# Filling a Greasy Helical Groove with a Nanobody: A Study in Side-Chain Choice

The target is a WH2 domain-containing protein from Agaricomycetes, and the site considered here poses a familiar problem. Helices offer a mostly nonpolar surface, which rewards greasy side chains, but acidic and basic residues are scattered around it. A binder must fill the first without mishandling the second. The binder is a nanobody whose CDR3 loop covers much of the nonpolar surface while CDR2 and nearby framework residues hold one edge.

All structures and binding outcomes described here are computed by a prediction model; none is measured. Each design is compared with the best design so far and replaces it only if its predicted binding is better. Otherwise, its substitutions are dropped. Residues are numbered sequentially along each chain, not by an antibody scheme.

Target sequence: MPSKLAFLQALIIELGLYTSMPSLPNSLRAAKAVLKSQVFLNVRDYLAVRQQGVDALREVMHPSRSALMREIRGGKKAPRKTVKDRGLDVLLVTCYR

Starting nanobody sequence: QVQLQESGGGLVQAGGSLRLSCAASEHSYSDYAAGWFRQAPGKEREFVAAINRSGSRTYYADSVKGRFTISRDNAKRTQYLQMSSLKPEDTAVYYCAAFEVFISGGSFEALFYWGQGTQVTVSS

In silico complex, binder last:
Amino acid sequence: MPSKLAFLQALIIELGLYTSMPSLPNSLRAAKAVLKSQVFLNVRDYLAVRQQGVDALREVMHPSRSALMREIRGGKKAPRKTVKDRGLDVLLVTCYR
Amino acid sequence: QVQLQESGGGLVQAGGSLRLSCAASEHSYSDYAAGWFRQAPGKEREFVAAINRSGSRTYYADSVKGRFTISRDNAKRTQYLQMSSLKPEDTAVYYCAAFEVFISGGSFEALFYWGQGTQVTVSS
């Protein structure tokens, strides 16, 4: 079992997130901050593709918060109380409404 | 199951260079991201460098950025760490890693394969 930090570092790499100037965080706080600031994902898409693997997840990620919010404002959202998923807890750092 | 074996460690003076190599046992090696971690006495194992499956994107710890370069050759099932401008604080056992992240049971999980480690000692 990897350490929690090594797990988050692996997740950042496997999601294809770029932390600018190819630097990867070396603390839990910094690693969580990268995930919070760079993963923009509609919960409906996550739930629909999670069984297809991380590659499929990358395909449904948005490049920015603005792009995600445009999709949500267009009516593609999920009720907050139905979102119970430990993978979402790692990724979903912004309150969904 | 991927088995990894490091080589190329040794003693070097500060300012010097070393190249670490890591050979993988399995054809499936190209299905994994690759990395290097290190552990100094009395410290926790820490991230040094990683490279994605295709080799198109690399990652570094701030402490080694600009001095170390990771690469891989999937056809040879080998990854490399070129270390330059070595400092005494780079002294550690260096571990080769192959890893993936996947979703199982509604959560993210990571699988890591580790080499046995190779000692790098940088004298001042």
């Amino acid at each position: 079992m990897p350490s929690k930090l090594a797990f988050l570092q692996a997740l950042i790499i496997e999601l294809g997130l770029y932390t600018s100037m190819p630097s990867l965080p070396n603390s839990l706080r910094a690693a969580k901050a990268v995930l919070k600031s760079q993963v923009f994902l509609n919960v409906r898409d996550y739930l629909a593709v999670r069984q297809q693997g991380v590659d499929a997840l990358r395909e449904v990620m948005h490049p920015s918060r603005s792009a995600l919010m445009r999709e949500i404002r267009g009516g593609k959202k999920a009720p907050r109380k139905t979102v119970k998923d430990r993978g979402l807890d790692v990724l979903l750092v912004t309150c969904y409404r | 199951q991927v088995q990894l074996q490091e080589s190329g460690g040794g003693l070097v003076q500060a300012g010097g260079s070393l190249r670490l190599s890591c050979a993988a046992s399995e054809h499936s090696y190209s299905d994994y991201a690759a990395g290097w971690f290190r552990q100094a006495p009395g410290k926790e194992r820490e991230f040094v460098a990683a490279i994605n499956r295709s080799g198109s994107r690399t990652y570094y710890a701030d402490s080694v950025k600009g001095r170390f370069t990771i690469s891989r050759d999937n056809a040879k099932r080998t990854q490399y760490l070129q270390m330059s401008s070595l400092k005494p604080e780079d002294t550690a056992v260096y571990y080769c890693a192959a890893f993936e992240v996947f979703i199982s049971g509604g959560s993210f999980e990571a699988l890591f394969y580790w080499g046995q480690g190779t000692q790098v000692t940088v004298s001042s």

## 1. Y59F and G106L

This design changes Tyr59 in CDR2 and Gly106 in CDR3. Predicted binding is reduced. Tyr59 packs against target Ile13 and Leu24, and its side chain hydrogen-bonds to the backbone of Leu17. Phe59 keeps the packing but loses that bond. Gly106 pairs backbone to backbone with target Arg86 and Gly87, whereas Leu106 bonds through its backbone to Tyr46 and packs against Arg50. Phenylalanine has no hydroxyl, and no new packing at position 59 repays the loss, which may be part of the cost.

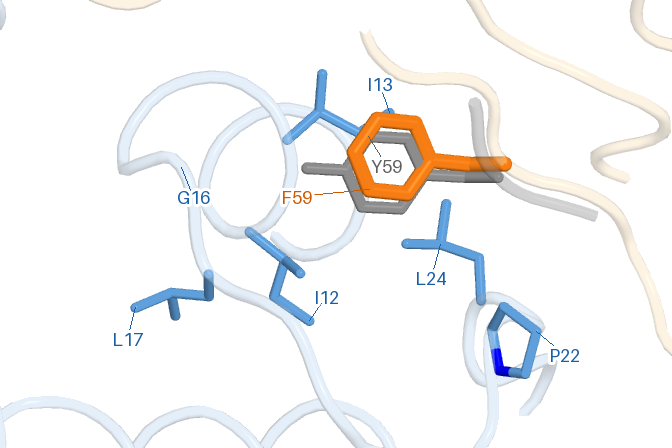
Close-up of Y59F near target Ile13, Leu17 and Leu24, with the old side chain gray, the new one orange and the target's residues blue. Throughout, dashed lines are the polar contacts of just the one model drawn; the text follows the consensus of the predictions, so the two can differ.

## 2. Y59W and V101W

Here tryptophan enters twice, at Tyr59 in CDR2 and at Val101 in CDR3. Predicted binding is greatly reduced. Val101 packs against target Ala10, Leu11 and Glu14, and its backbone hydrogen-bonds to Glu14. With both substitutions the model cannot place the complex with confidence, so no new contacts can be read. Tryptophan is probably too bulky for one or both places, but the pair does not show which.

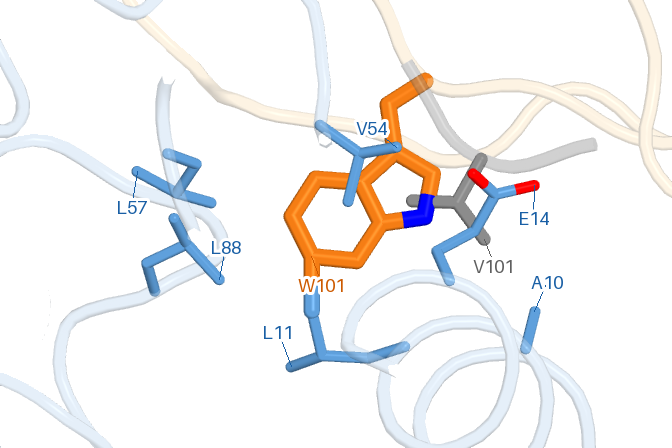
Close-up of V101W near target Ala10, Leu11 and Glu14.

## 3. R57K and G106I

The next design substitutes Arg57 in CDR2 and Gly106 in CDR3. Predicted binding is essentially unchanged, so the best design so far stands. The Arg57 side chain hydrogen-bonds to the backbone of target Gly16 and packs against Tyr18; Lys57 keeps the bond and packs against Thr19 instead. Ile106 gives up backbone pairing with Arg86 and Gly87, bonds through its backbone to Tyr46, and packs against Arg50 and Val83. Lysine preserves the positive charge, a likely reason that little changes at position 57.

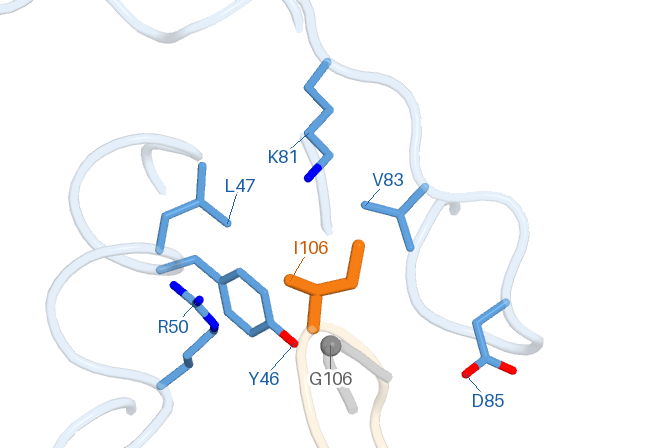
Close-up of G106I near target Tyr46, Arg50 and Val83.

## 4. V101H, A110L and F112Y

Three CDR3 residues change together: Val101, Ala110 and Phe112. The result is greatly reduced predicted binding. In the best design so far, Ala110 packs against target Phe7, and Phe112 against Pro2, Ala6 and Ala10, while Val101 covers Ala10, Leu11 and Glu14. None of these contacts can be traced in the new design, whose placement is uncertain. Histidine and tyrosine bring polar groups to a largely nonpolar patch, which may suit it poorly, though the blame cannot be divided among the three.

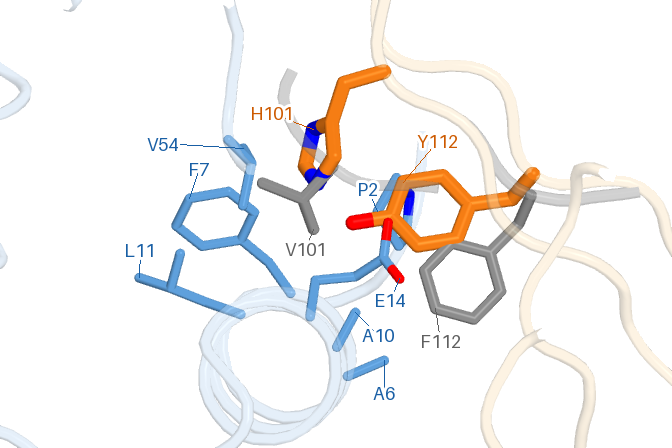
Close-up of V101H and F112Y, with the variant laid onto the earlier design's pose, near target Ala6, Ala10 and Glu14.

## 5. F108V and E109V

Two neighbors in CDR3, Phe108 and Glu109, both become valine. Predicted binding is greatly reduced. Phe108 packs against target Phe7, Leu11, Tyr46, Leu57, Gly87 and Leu91, while Val108 reaches only Phe7 and Leu88. Position 109 merely grazes Phe7 before and after. The smaller valine probably leaves much of the nonpolar surface unfilled at position 108, although E109V may contribute.

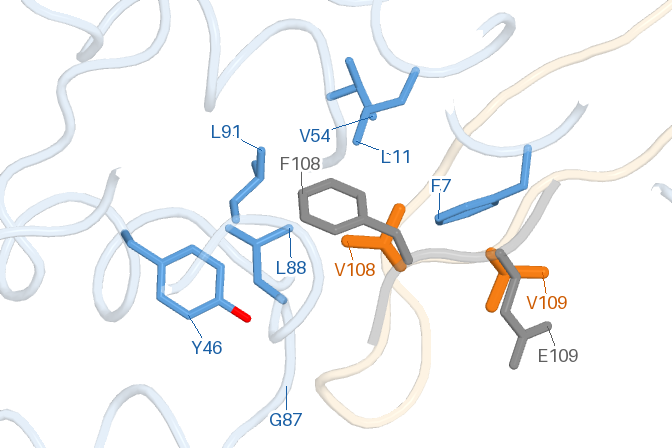
Close-up of F108V and E109V near target Phe7, Leu11, Tyr46 and Leu88.

## 6. A33G, R57V and S107D

This design spans three loops, changing Ala33 in CDR1, Arg57 in CDR2 and Ser107 in CDR3. It leaves predicted binding greatly reduced. Ala33 sits lightly near target Ile13 and Glu14, Arg57 holds the Gly16 backbone and Tyr18, and Ser107 packs against Arg86. The modelled complex is too uncertain to show what replaces them. One substitution trims a side chain, one removes a charge and one adds a charge; the contacts do not reveal which matters.

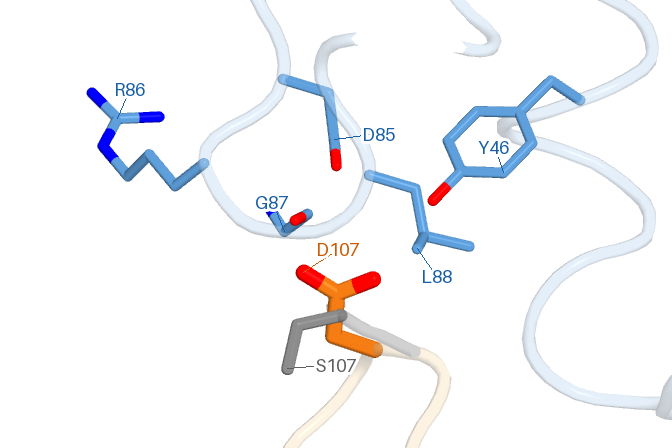
Close-up of S107D near target Asp85 and Arg86.

## 7. I103F and S107E

Ile103 and Ser107, both in CDR3, are substituted. Predicted binding is improved, and this becomes the best design so far. Ile103 packs against target Arg50; Phe103 covers both Arg50 and Gln51. Glu107 lies only lightly against Asp85 and Arg86. Nearby, the unchanged Phe108 gains Arg50, Gly53 and Leu88 while giving up Leu11, Gly87 and Leu91. The larger phenylalanine at 103 may help by covering more of the target, but S107E arrives with it, so credit stays shared.

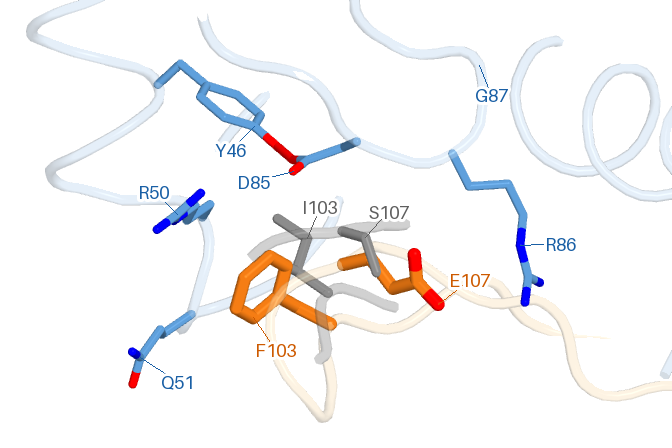
Close-up of I103F and S107E near target Arg50, Gln51, Asp85 and Arg86.

## 8. D31N, F103I and E107G

Asp31 in CDR1 changes alongside Phe103 and Glu107 in CDR3. Predicted binding is essentially unchanged, and the substitutions are not kept. Position 31 has no steady target contact in either design. Ile103 packs against target Arg50, Gly53 and Val54, and Gly107 lightly meets Tyr46, Asp85 and Arg86. Phe108 recovers Leu11 but leaves Arg50, Gly53 and Leu88. Isoleucine is still a sizable nonpolar side chain, which may be why position 103 accepts it.

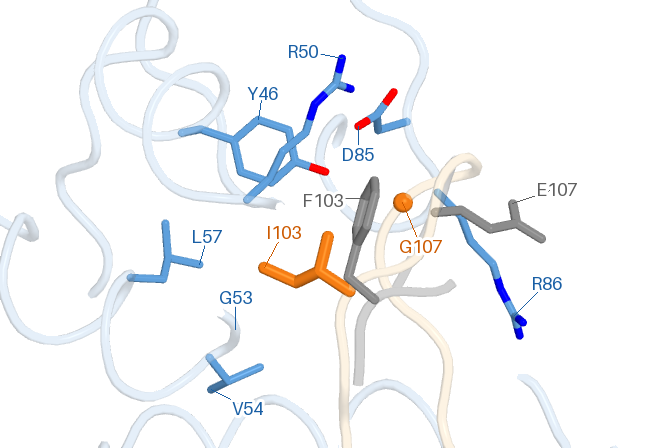
Close-up of F103I and E107G near target Arg50, Gly53, Val54 and Asp85.

## 9. R57S and A110K

Arg57 in CDR2 becomes serine, and Ala110 in CDR3 becomes lysine. Predicted binding is greatly reduced. Arg57 bonds through its side chain to the backbone of target Gly16 and packs against that residue, while Ala110 packs against Phe7. The new complex has no reliable placement. A long, charged lysine is an unlikely partner for Phe7, but the loss of arginine could matter too.

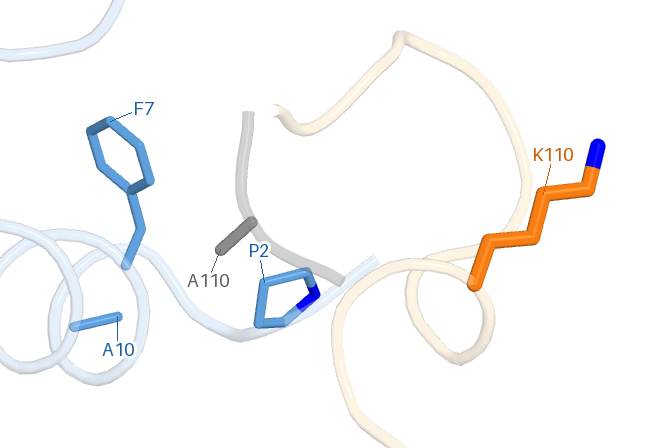
Close-up of A110K, with the variant laid onto the earlier design's pose, near target Pro2, Phe7 and Ala10.

## 10. R57S, V101K and F112M

Serine again replaces Arg57 in CDR2, now with lysine at Val101 and methionine at Phe112 in CDR3. Again predicted binding is greatly reduced, with no dependable position for the binder. Lys101 could attract target Glu14, but Val101 also packs against Ala10 and Leu11, where a charge is probably unwelcome. Met112 remains nonpolar but lacks the aromatic ring that meets Pro2, Ala6 and Ala10. The separate effects cannot be isolated.

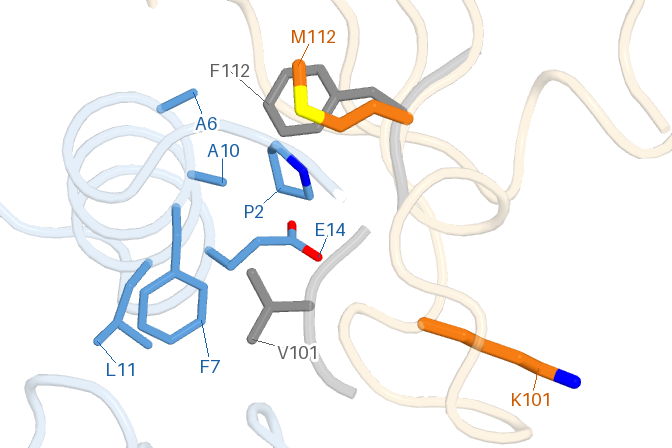
Close-up of V101K and F112M, with the variant laid onto the earlier design's pose, near target Ala6, Ala10, Leu11 and Glu14.

## 11. F99Y, V101H and A110F

All three substitutions fall in CDR3, at Phe99, Val101 and Ala110. Predicted binding is greatly reduced. Phe99 packs against target Ala10 and Ile13, next to the surface held by Val101, and Ala110 meets Phe7. The model offers no trustworthy arrangement of the new side chains. Phenylalanine is far larger than alanine and may crowd position 110, but the two more polar replacements are equally open to suspicion.

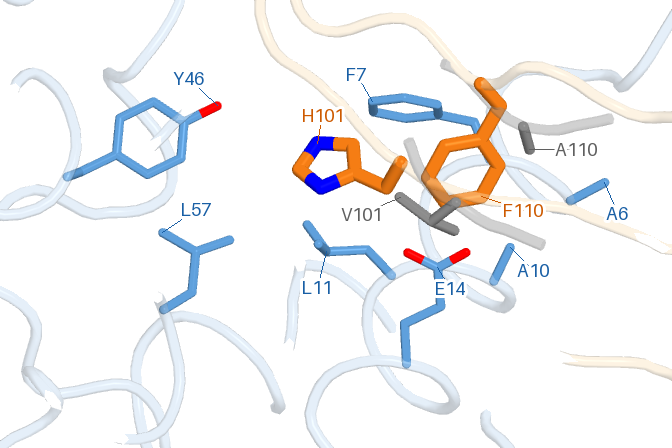
Close-up of V101H and A110F near target Phe7, Ala10, Leu11 and Glu14.

## 12. R53T, F99G and F103Y

Arg53 in CDR2 is replaced together with Phe99 and Phe103 in CDR3. Predicted binding is greatly reduced, and the binder adopts a different pose. Arg53 forms a salt bridge with target Asp55, though it also lies near like-charged Arg58; Thr53 only brushes Arg97. Gly99 has no steady contact, and Tyr103 now packs against Leu8 and Val39 and pairs through its backbone with Leu41. Losing a charge and an aromatic side chain together probably loosens the hold on the original site.

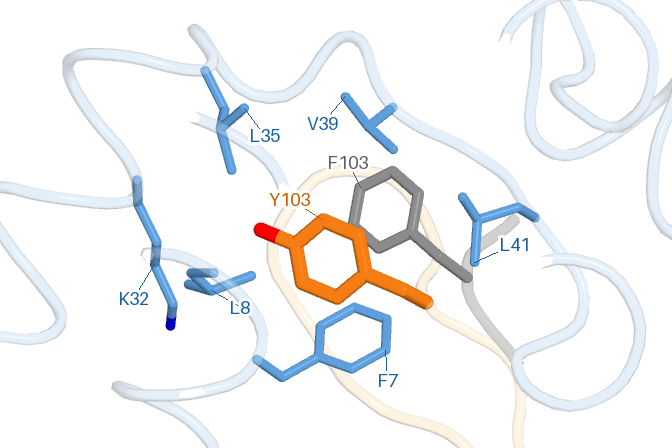
Close-up of F103Y, with the old binder laid onto the new pose, near target Leu8, Val39 and Leu41.

## 13. E109G and A110W

Two adjacent CDR3 residues, Glu109 and Ala110, are substituted. Predicted binding is greatly reduced, even though the local packing grows: Trp110 meets target Pro2 as well as Phe7. Glu109 lightly touches Met1, Phe7 and Arg86, and Gly109 has no steady contact. Elsewhere, Tyr59 loses its side-chain hydrogen bond to the Leu17 backbone, and Phe108 exchanges Tyr46 for Leu11. These shifts do not clearly account for so large a drop.

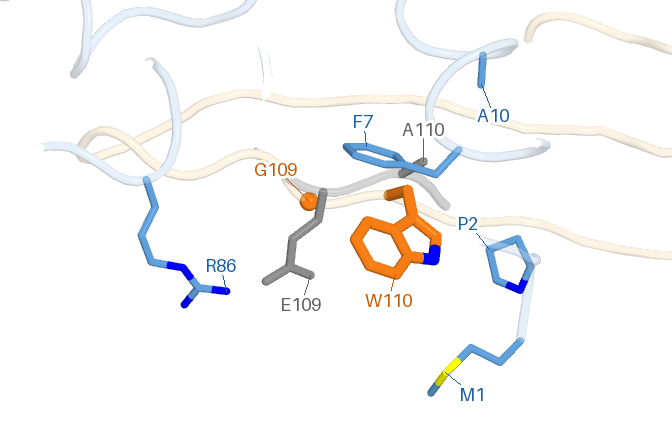
Close-up of A110W and E109G near target Met1, Pro2 and Phe7.

## 14. A33V, E107S and F108L

Ala33 in CDR1 changes with Glu107 and Phe108 in CDR3. Predicted binding is essentially unchanged, so nothing is carried forward. Val33 packs against target Ile13, which Ala33 only grazed. Leu108 meets Phe7, Leu11, Gly87 and Leu91, but leaves Tyr46, Arg50, Gly53, Leu57 and Leu88. Ser107 lightly touches Arg86. The design also loses the Arg53 salt bridge and the side-chain hydrogen bonds of Arg57 and Tyr59. Leucine's nonpolar bulk may help offset these losses.

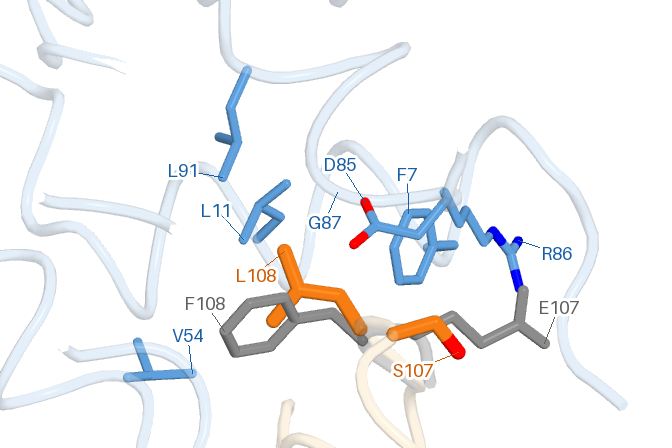
Close-up of F108L and E107S near target Phe7, Leu11, Gly87 and Leu91.

## 15. R57Y and F108K

Arg57 in CDR2 becomes tyrosine, and Phe108 in CDR3 becomes lysine. Predicted binding is greatly reduced. Phe108 lies among target Phe7, Tyr46, Arg50, Gly53, Leu57 and Leu88, while Arg57 holds Gly16. Neither replacement can be placed confidently. A positive charge at 108 would probably suit neither the nonpolar residues nor nearby Arg50, but R57Y remains a possible contributor.

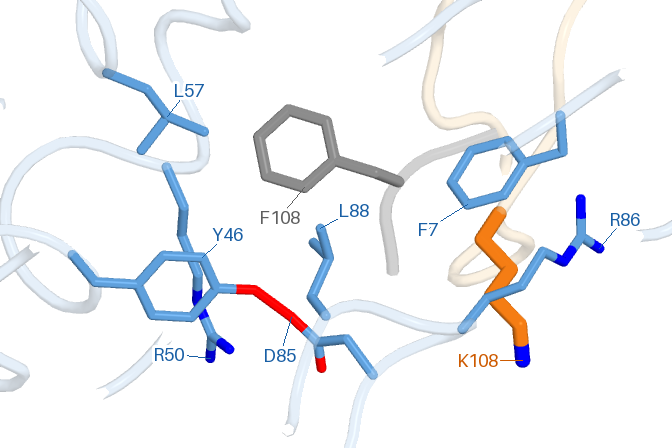
Close-up of F108K, with the variant laid onto the earlier design's pose, near target Phe7, Arg50, Leu57 and Leu88.

## 16. R57N, Y59I and E100G

Arg57 and Tyr59 in CDR2 are substituted along with Glu100 in CDR3. Predicted binding is improved, and all three substitutions are carried forward. Asn57 gives up the bond to Gly16 and packs against target Tyr18. Ile59 loses the bond to Leu17 but packs against Tyr18, Met21, Ser23 and Leu24. Position 100 stays lightly near Glu14. The unchanged Lys65 gains a side-chain hydrogen bond to the Pro22 backbone. Isoleucine's wider nonpolar packing may repay the lost bond, though the three changes are not separated.

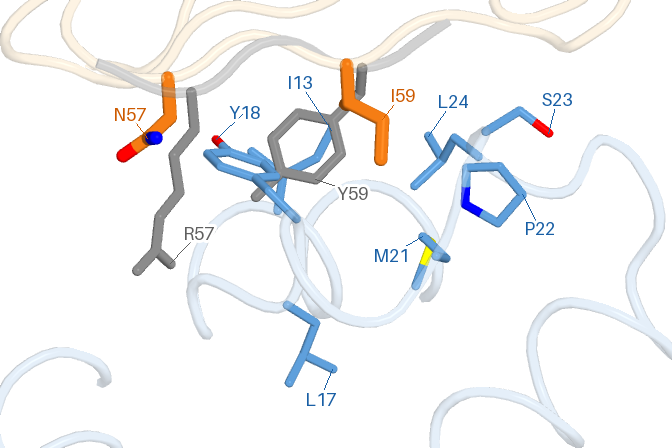
Close-up of Y59I and R57N near target Tyr18, Met21, Ser23 and Leu24.

## 17. F108S and F112V

Two CDR3 phenylalanines are replaced, Phe108 by serine and Phe112 by valine. Predicted binding is greatly reduced. Phe108 packs against target Tyr46, Arg50, Gly53, Val54 and Leu57, and Phe112 against Pro2, Ala6 and Ala10. The model finds no convincing placement for the new design. Both replacements are much smaller, so they probably leave nonpolar surface uncovered.

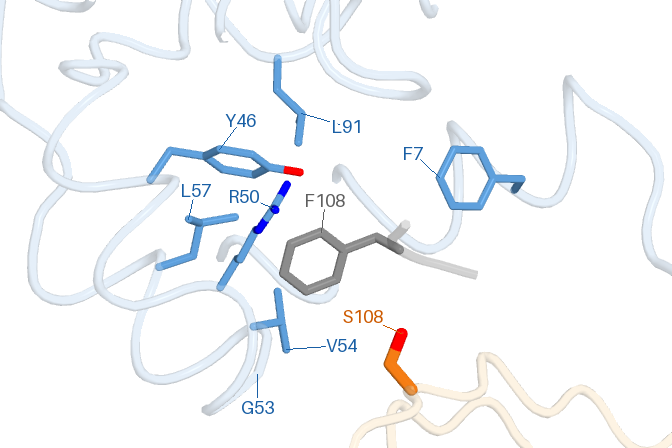
Close-up of F108S, with the variant laid onto the earlier design's pose, near target Tyr46, Arg50, Val54 and Leu57.

## 18. A33I, S56T and G106I

One residue changes in each CDR: Ala33, Ser56 and Gly106. Predicted binding is improved, and this becomes the best design so far. Ile33 packs against target Ile13 and Glu14, which Ala33 only skimmed. Position 56 has no steady contact, and Ile106 rests lightly near Arg50. The unchanged Arg53 now forms its salt bridge with Glu14 instead of Asp55, and no longer sits close to Arg58. Added nonpolar bulk at 33 is a plausible source of the gain, but the trio leaves this unproven.

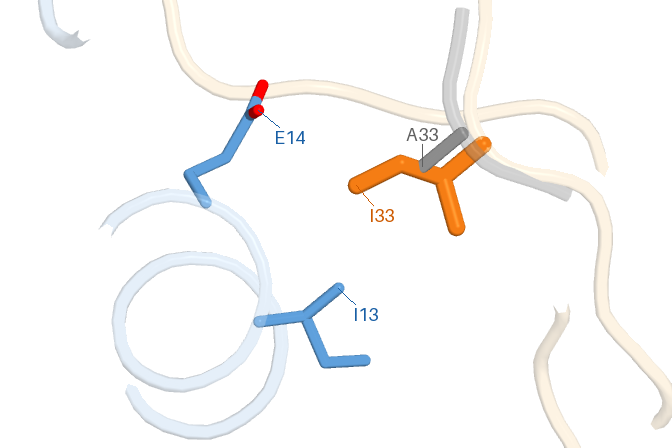
Close-up of A33I near target Ile13 and Glu14.

## 19. G100A and F108Y

Gly100 and Phe108, both in CDR3, are substituted. Predicted binding is greatly reduced. Gly100 only skims target Glu14, while Phe108 packs against Tyr46, Arg50, Gly53, Val54, Leu57 and Leu88. The new complex cannot be placed reliably. Tyrosine keeps the ring but adds a hydroxyl, which may be unwelcome among these largely nonpolar contacts; G100A could also contribute.

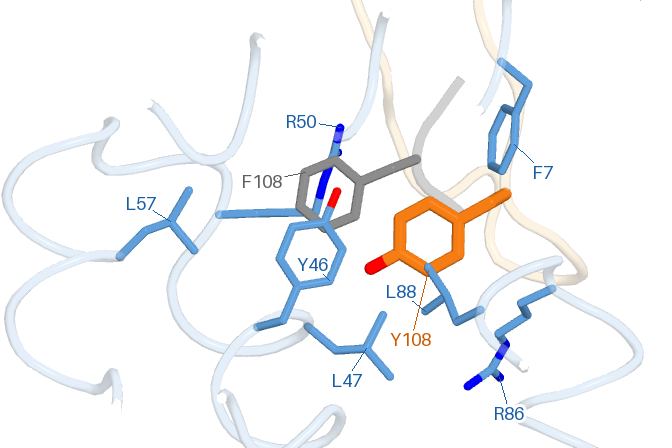
Close-up of F108Y near target Tyr46, Arg50, Leu57 and Leu88.

## What this target wants from a binder

The best design overall is the one from section 18. It carries A33I, S56T, R57N, Y59I, E100G, I103F, G106I and S107E, and its predicted binding is greatly improved over the starting design.

Final nanobody sequence: QVQLQESGGGLVQAGGSLRLSCAASEHSYSDYIAGWFRQAPGKEREFVAAINRSGTNTIYADSVKGRFTISRDNAKRTQYLQMSSLKPEDTAVYYCAAFGVFFSGIEFEALFYWGQGTQVTVSS

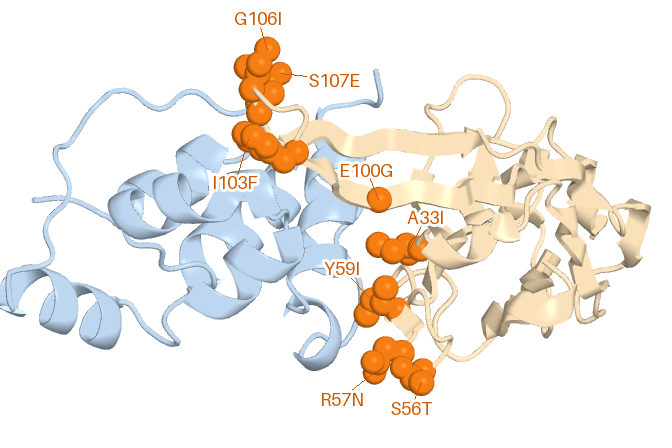
The whole final complex, with the target pale blue, the binder pale orange and the side chains that differ from the start shown as orange spheres.

The predictions favor a nonpolar CDR3 core. Phe108 is its broadest contact: valine, serine, lysine and tyrosine all appear in much weaker designs, while leucine appears in one that holds level. Phe99 and Phe112 cover the helix around Ala10, and no replacement tried at either is in a successful design. Val101 and Ala110 seem to need modest, nonpolar side chains; larger or charged ones appear only in poor designs. Most of these substitutions came in combination, so the pattern is suggestive.

Position 103 favors a sizable nonpolar side chain, with phenylalanine in the best design and isoleucine also accepted. At the CDR1 and CDR2 edge, isoleucine at 33 and 59 suits Ile13, Tyr18 and Leu24. Asn57 works in the final context, but arginine and lysine also serve in earlier ones. Arg53 is worth keeping for its salt bridge to an acidic target residue, Glu14 in the final model.

Other positions are more forgiving. Position 107 accepts glutamate, glycine or serine, although Glu107 sits near like-charged Asp85, so its benefit is uncertain. Isoleucine at 106 is tolerated or accompanies a gain. Overall, the predictions favor filling the groove with well-sized nonpolar side chains, keeping charge at its rim, and avoiding polar groups, excess bulk or undersized replacements in the CDR3 core.